# Side-chain edits in a minibinder against a bS18 acetyltransferase

The target was the [ribosomal protein bS18]-alanine N-acetyltransferase from Actinomycetes. Its site combined helices and strands bearing both acidic and hydrophobic side chains with loops rich in aromatic residues.

Target sequence: MNIRDAEPADLDAIWEIERAVFGAEAWSREMMREELHADHRRYVVLVDEADEVRGYAGLLVIGDESDIQTIAVDPGTRGGGCGRALMNTLLDTAAERGATQTFLEVRADKPVPRALYASLGFAEIGIRPRYYQPDDVDAIVMRLDMKERR

Starting design, a 74-residue minibinder: MTIFQRLLEMYERGVPRAEIIAVIRARLRELDEEGDDDDPAVRRERRQLKTLLGMYERGAGRSPYALLKHYAKQ

The predicted pose of the binder on its target:
């Protein structure tokens, strides 16, 4: 497994993972395309030895702040620290670009991602009630002070 | 106060997602009805509002916070 910058040719592979992981909450193909080309972003892909896309993640960095826009690993590939590797790549980028804080929002009913983010030093700073639809799940807002990154 | 400053304040106050979406949609309608499509600032505002709208409508773990702060500082 290796991590490299996402390229325009990766769009369909990324979008298939997006649909598989997020279902009804998945971005449209066109929105994914726009994100891959948008200013202030870095999108990366996790690829196997055959250069097959197995995951992806996206970061927005503006000034001294950043947001984790998305992170997903193909369900058939999960395990082996792939999520952590993607997160560390994005956080390294955030630090290189001068971010002092990084934010994300995560479903309250997803304990594995929440535990991963907590282990990296993210702290819960707020709740957005019933943010995710149609199942009315809260979003947990998390913040990492980059100096406290683990 | 710009629309982005208003949206940022709404986000920081924890305003419900549906209410934020309604404000974005109302502003997009204003731009469609009264905006000068040849003005680069109008085109940029419309593009930025559509980006935020997509993030809010589809939701999926995507935080708008740094982007809102950036747009509010323009």
């Amino acid at each position: 497994m290796n991590i490299r910058d996402a390229e325009p040719a990766d769009l369909d592979a990324i979008w298939e993972i997006e649909r598989a992981v997020f279902g009804a909450e998945a971005w449209s193909r066109e929105m994914m395309r726009e994100e891959l080309h948008a200013d202030h972003r870095r999108y990366v892909v996790l690829v196997d030895e055959a250069d097959e896309v197995r995951g992806y993640a996206g970061l927005l960095v503006i000034g001294d702040e950043s947001d984790i826009q998305t992170i997903a690993v193909d369900p058939g590939t999960r395990g082996g620290g792939c999520g952590r590797a993607l997160m560390n790549t994005l956080l390294d980028t955030a630090a290189e670009r001068g971010a002092t804080q990084t934010f994300l929002e995560v479903r309250a009913d997803k304990p594995v991602p929440r535990a991963l983010y907590a282990s990296l030093g993210f702290a819960e700073i707020g709740i957005r009630p019933r943010y995710y639809q149609p199942d009315d799940v809260d979003a947990i807002v998390m913040r990492l002070d980059m100096k406290e990154r683990r | 106060m710009t629309i982005f400053q208003r949206l940022l304040e709404m986000y920081e106050r924890g305003v419900p997602r549906a209410e934020i979406i309604a404000v974005i949609r109302a502003r997009l309608r204003e731009l469609d009805e009264e905006g000068d499509d040849d003005d680069p600032a109008v085109r940029r505002e419309r593009r930025q509002l559509k980006t935020l709208l997509g993030m809010y409508e589809r939701g999926a773990g995507r935080s708008p916070y740094a982007l809102l702060k950036h747009y509010a500082k323009q």

All structures and binding outcomes were computed predictions, and none was measured experimentally. Each step was compared with the baseline, the best design up to that point.

## 1. G59P

Per the model, G59P probably boosted affinity for the target. The binder's loop residue Gly59 had only grazed target Tyr132, whereas proline rested against Glu25, Tyr131 and Tyr132. Added packing and a stiffer loop may have outweighed the hydrogen bonds lost at binder Gly61 and Arg62. The edit was carried forward.

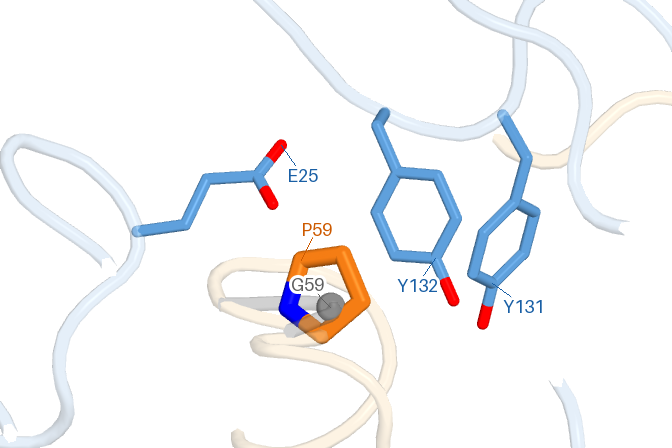
G59P, with the old residue in gray, the new side chain in orange, and target Glu25, Tyr131 and Tyr132 in blue. These views use one predicted model apiece and draw its polar contacts as dashes; the text follows the consensus of the predictions, so the two can differ.

## 2. G14N and R47K

With G14N and R47K, the binder was predicted to hold the target more firmly. Loop residue Asn14 hydrogen-bonded to target Arg128, which glycine had scarcely reached. Position 47, in helix 3, made no steady target contact before or after. Asn14 seemed the likelier contributor, but the edits were not tested separately. Both entered the baseline.

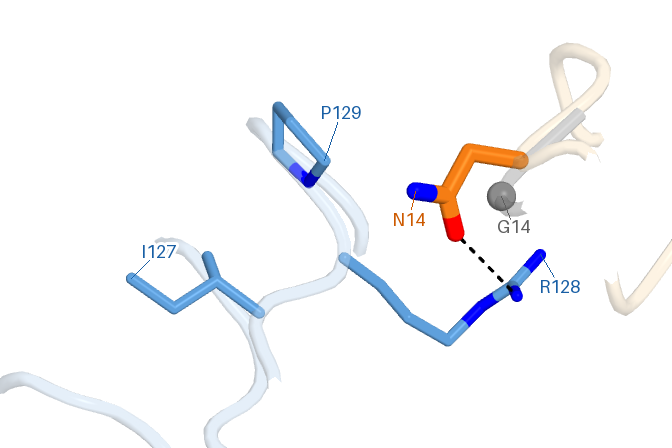
G14N beside target Ile127, Arg128 and Pro129.

## 3. A60G

In silico, A60G lowered affinity for the target. The binder's loop alanine had leaned on target Phe22, while glycine only brushed Phe22 and Glu25. Removing the methyl group probably cost hydrophobic contact and loosened the loop. Ala60 was retained.

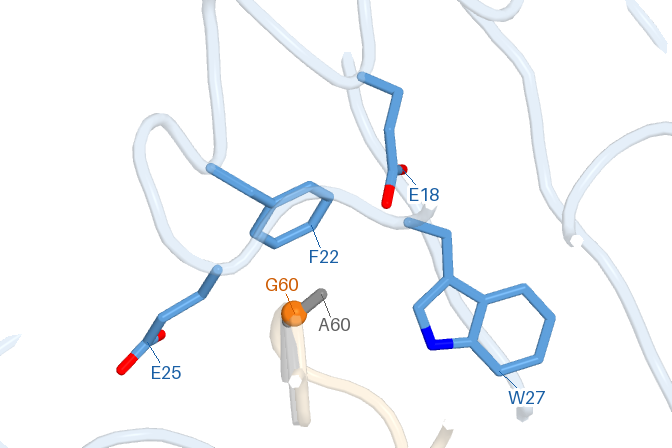
A60G with target Glu18, Phe22, Glu25 and Trp27.

## 4. A66Y

For A66Y, the predicted call was essentially no change in binding. In binder helix 4, tyrosine kept alanine's contact with target Asp67 and also reached Phe103, while binder Ala60 and Arg62 gained hydrogen bonds. The contacts did not explain why these additions brought no benefit. The edit was not kept.

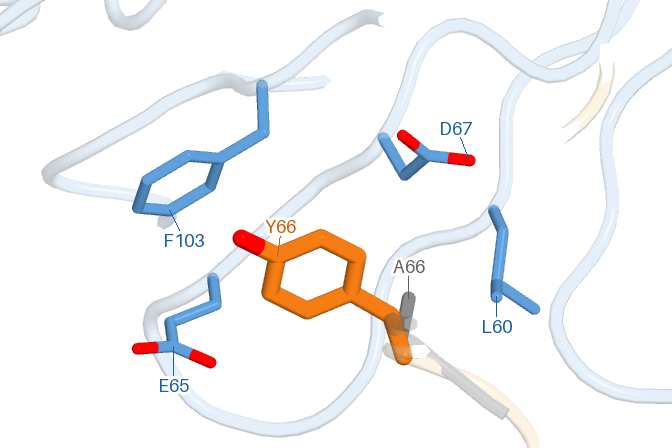
A66Y near target Leu60, Glu65, Asp67 and Phe103.

## 5. R62T

According to the model, R62T probably lowered affinity by a large margin. The binder's loop residue Arg62 had formed a salt bridge with target Glu18 and lain against Trp27 and Thr70. Threonine instead hydrogen-bonded to the backbone of target Gln69, apparently lacking the reach and charge to replace arginine. Binder Arg58 took up a bridge to Glu18 but left target Glu25 and Ala26. The baseline stood.

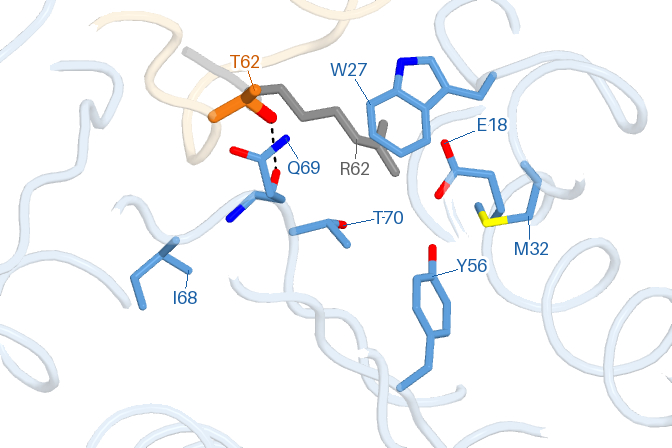
R62T among target residues including Glu18, Trp27, Gln69 and Thr70.

## 6. L67V

With L67V, the modelled binder held the target less firmly. Leu67, in helix 4, had nestled against target Arg41 and Leu60, which the shorter valine hardly reached. The pose shifted, and binder Pro59 lost contact with target Tyr131, suggesting that leucine's length helped seat the binder. Leucine stayed.

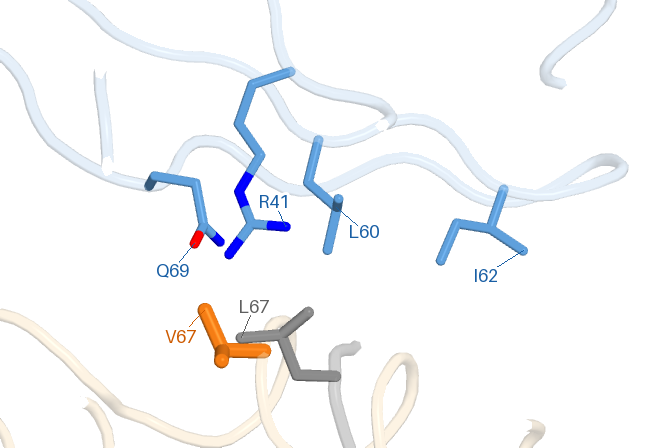
L67V facing target Arg41, Leu60, Ile62 and Gln69.

## 7. M55F and R62G

In silico, M55F and R62G together lowered affinity. In binder helix 3, Phe55 met target Gln69, whereas methionine had touched Trp27. Gly62 made a backbone-to-backbone hydrogen bond with Gln69 but gave up arginine's contacts with target Glu18, Trp27 and Thr70. The missing salt bridge was a plausible cause, although neither edit's share could be isolated. Both were dropped.

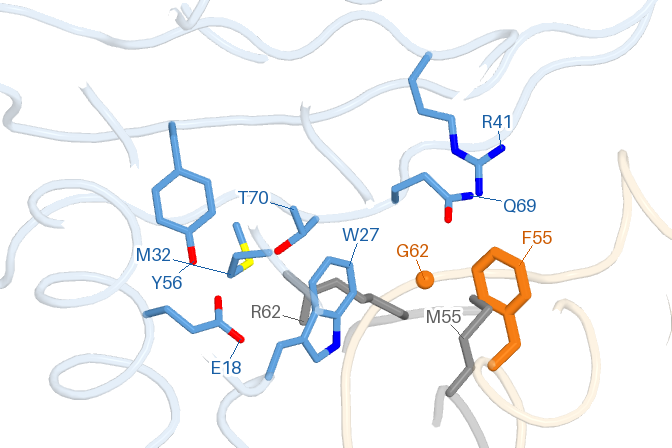
R62G and M55F with target residues including Glu18, Trp27, Gln69 and Thr70.

## 8. G61L

The prediction for G61L was reduced binding. The binder's loop glycine had made only glancing contacts, while leucine pressed against target Phe22, Ile71 and Tyr117. Nearby, binder Pro59, Arg62 and Ser63 lost interactions with target Glu25, Thr70 and Glu105, respectively. The added bulk may have displaced the loop, and glycine was retained.

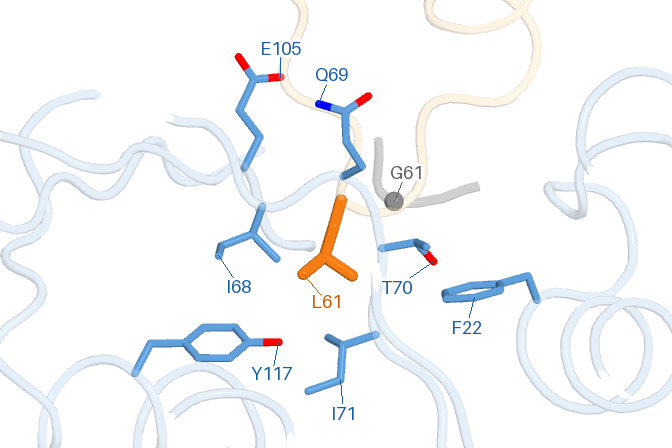
G61L amid target residues including Phe22, Ile71, Glu105 and Tyr117.

## 9. R58Y

Per the model, R58Y probably weakened affinity. The binder's loop arginine had touched target Glu25 and hydrogen-bonded to the backbone of Ala26. Tyrosine spread across target Glu25, Ala26, Trp27 and Met31 and kept a main-chain bond to Trp27, but lost the bond to Ala26. That bond, or positive charge near Glu25, may have mattered more than broader packing. The edit was set aside.

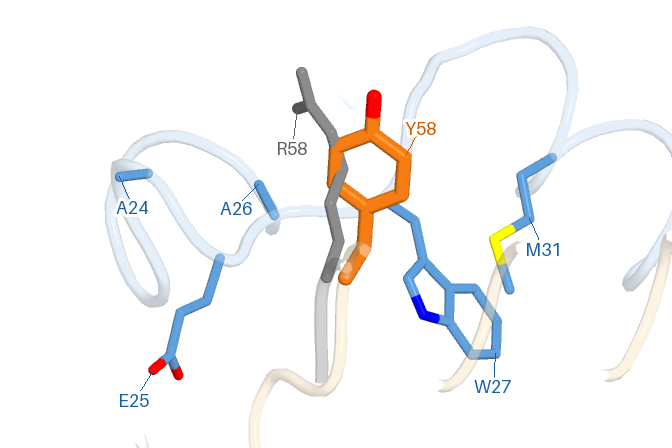
R58Y alongside target Glu25, Ala26, Trp27 and Met31.

## 10. N14L

With N14L, the binder was expected to hold the target about as firmly. At this loop position, leucine lay against target Arg128 in place of asparagine's hydrogen bond, and binder Arg62 gained a bond to target Thr70. The asparagine bond therefore appeared replaceable. The baseline kept Asn14.

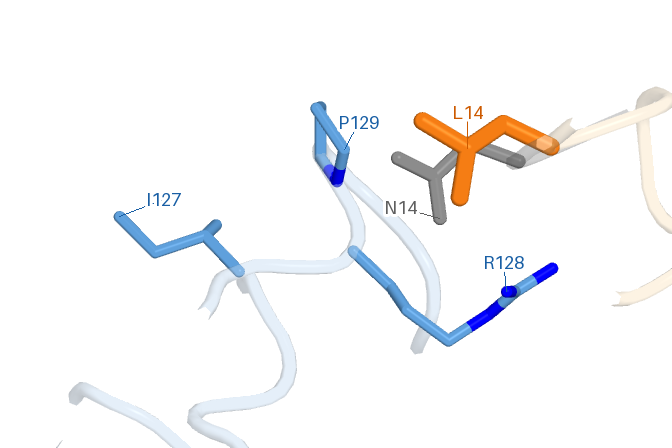
N14L next to target Ile127, Arg128 and Pro129.

## 11. Y11H

In silico, Y11H raised affinity for the target. In binder helix 1, histidine preserved tyrosine's packing and main-chain hydrogen bond with target Arg128 but lost its bond to Glu105. Binder Asn14 gained contact with target Pro129. The smaller ring may have fitted better beside this loop, though the contacts gave no clear explanation. His11 joined the baseline.

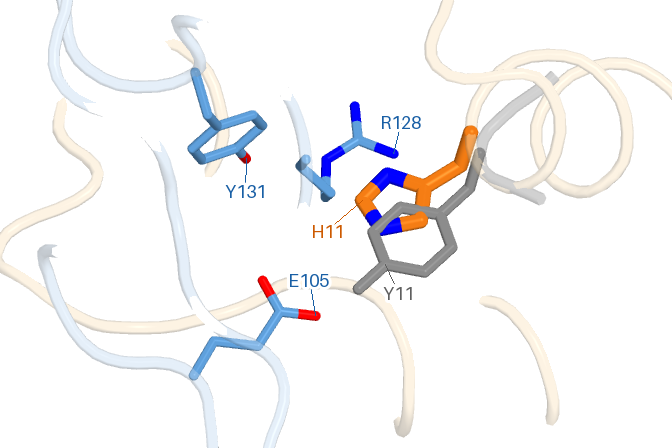
Y11H with target Glu105, Arg128 and Tyr131.

## 12. R62Y

For R62Y, the predicted call was weaker binding. Like arginine, the tyrosine in the binder's loop lay along target Trp27, Gln69 and Thr70, but it offered Glu18 a neutral hydrogen bond instead of a salt bridge. With packing largely preserved, the loss pointed to the value of positive charge here. Arg62 remained.

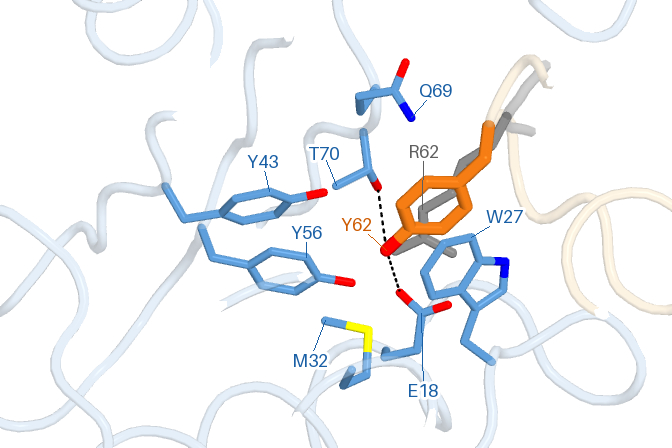
R62Y near target residues including Glu18, Trp27, Gln69 and Thr70.

## 13. A66L

The model indicated that A66L probably boosted affinity. Alanine in binder helix 4 had contacted only target Asp67, whereas leucine also reached Leu60, Ile62, Glu65 and Ser66. Binder Ala60, Gly61 and Ser63 gained main-chain hydrogen bonds. Leucine seemed to suit the hydrophobic patch at target Leu60 and Ile62, which tyrosine had not engaged in step 4. The edit was carried forward.

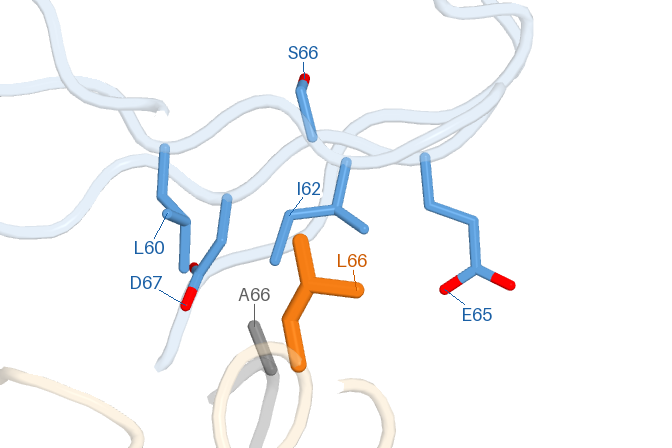
A66L against target Leu60, Ile62, Glu65, Ser66 and Asp67.

## 14. R17Y

With R17Y, the binder's predicted hold on the target loosened. Arg17, in helix 2, had rested on target Tyr131 and hydrogen-bonded to its backbone. Tyrosine touched target Tyr131 and Arg128 without that bond, and binder His11 lost its side-chain interactions with Arg128. The new ring may have competed with His11. The baseline was unchanged.

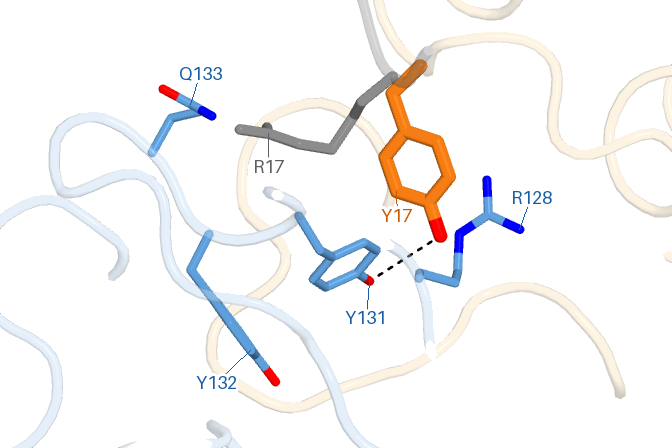
R17Y beside target Arg128, Tyr131, Tyr132 and Gln133.

## 15. P59L

In silico, P59L reduced affinity. Leucine contacted target Tyr131 and Tyr132 as proline had, but the backbones of binder Ala60 and Gly61 lost their hydrogen bonds to target Glu25 and Tyr132. This suggested that proline helped by shaping the loop as well as by packing. Proline was kept.

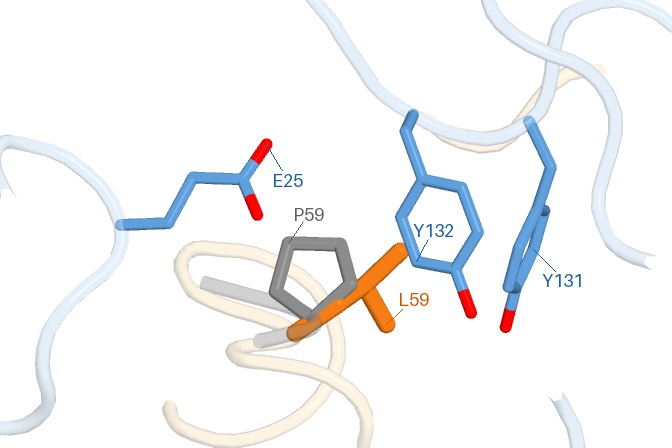
P59L with target Glu25, Tyr131 and Tyr132.

## 16. P59R

The prediction for P59R was weaker binding. Arginine kept proline's contact with target Tyr131 and made a main-chain hydrogen bond to Glu25, but no longer lay against Tyr132. Despite new contacts nearby, binder Ala60 and Gly61 lost the same bonds as in step 15, again consistent with a need for proline's constrained backbone. The edit was not adopted.

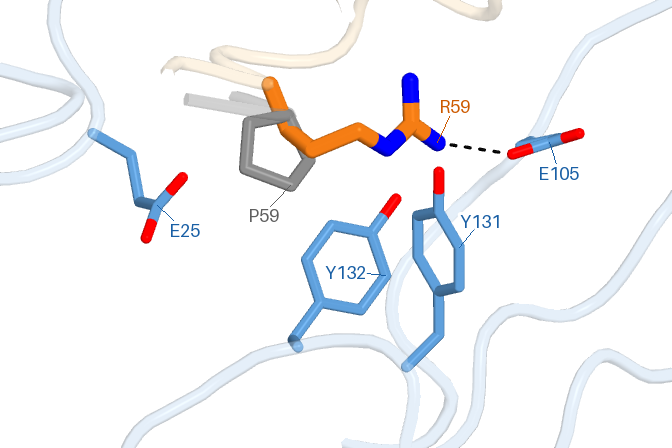
P59R near target Glu25, Glu105, Tyr131 and Tyr132.

## Final design and the target's preferences

The best design came from step 13 and carried Y11H, G14N, R47K, G59P and A66L. It ranked far above the starting design, and its interface was predicted with confidence.

Final sequence: MTIFQRLLEMHERNVPRAEIIAVIRARLRELDEEGDDDDPAVRRERKQLKTLLGMYERPAGRSPYLLLKHYAKQ

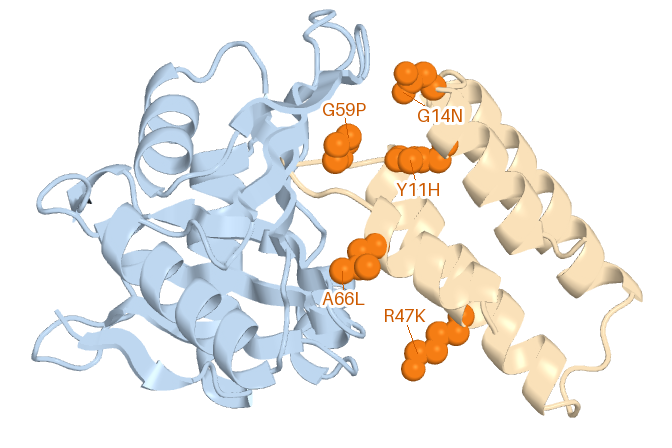
The whole final complex, with the target in pale blue, the binder in pale orange and side chains that differ from the start as orange spheres.

The predictions favored an interface centered on the binder's loop from Arg58 to Ser63. Position 62 called for a long, positive side chain reaching target Glu18, and position 58 for arginine beside target Glu25 and Trp27. Between them, the preferred residues were a rigid Pro59 against target Tyr131 and Tyr132, a small Ala60 on target Phe22, and Gly61.

In binder helix 4, the predictions favored leucines at 66 and 67 over the target's hydrophobic surface around Leu60, with Lys69 paired to target Glu65. On the other flank, they favored binder His11 at target Arg128 and binder Arg17 at the backbone of target Tyr131, while position 14 accepted asparagine or leucine.

The binder edits to avoid, by these predictions, were replacing interface arginines with tyrosine, removing the charge at 62, substituting Pro59, adding bulk at 61, and shortening the side chain at 60 or 67.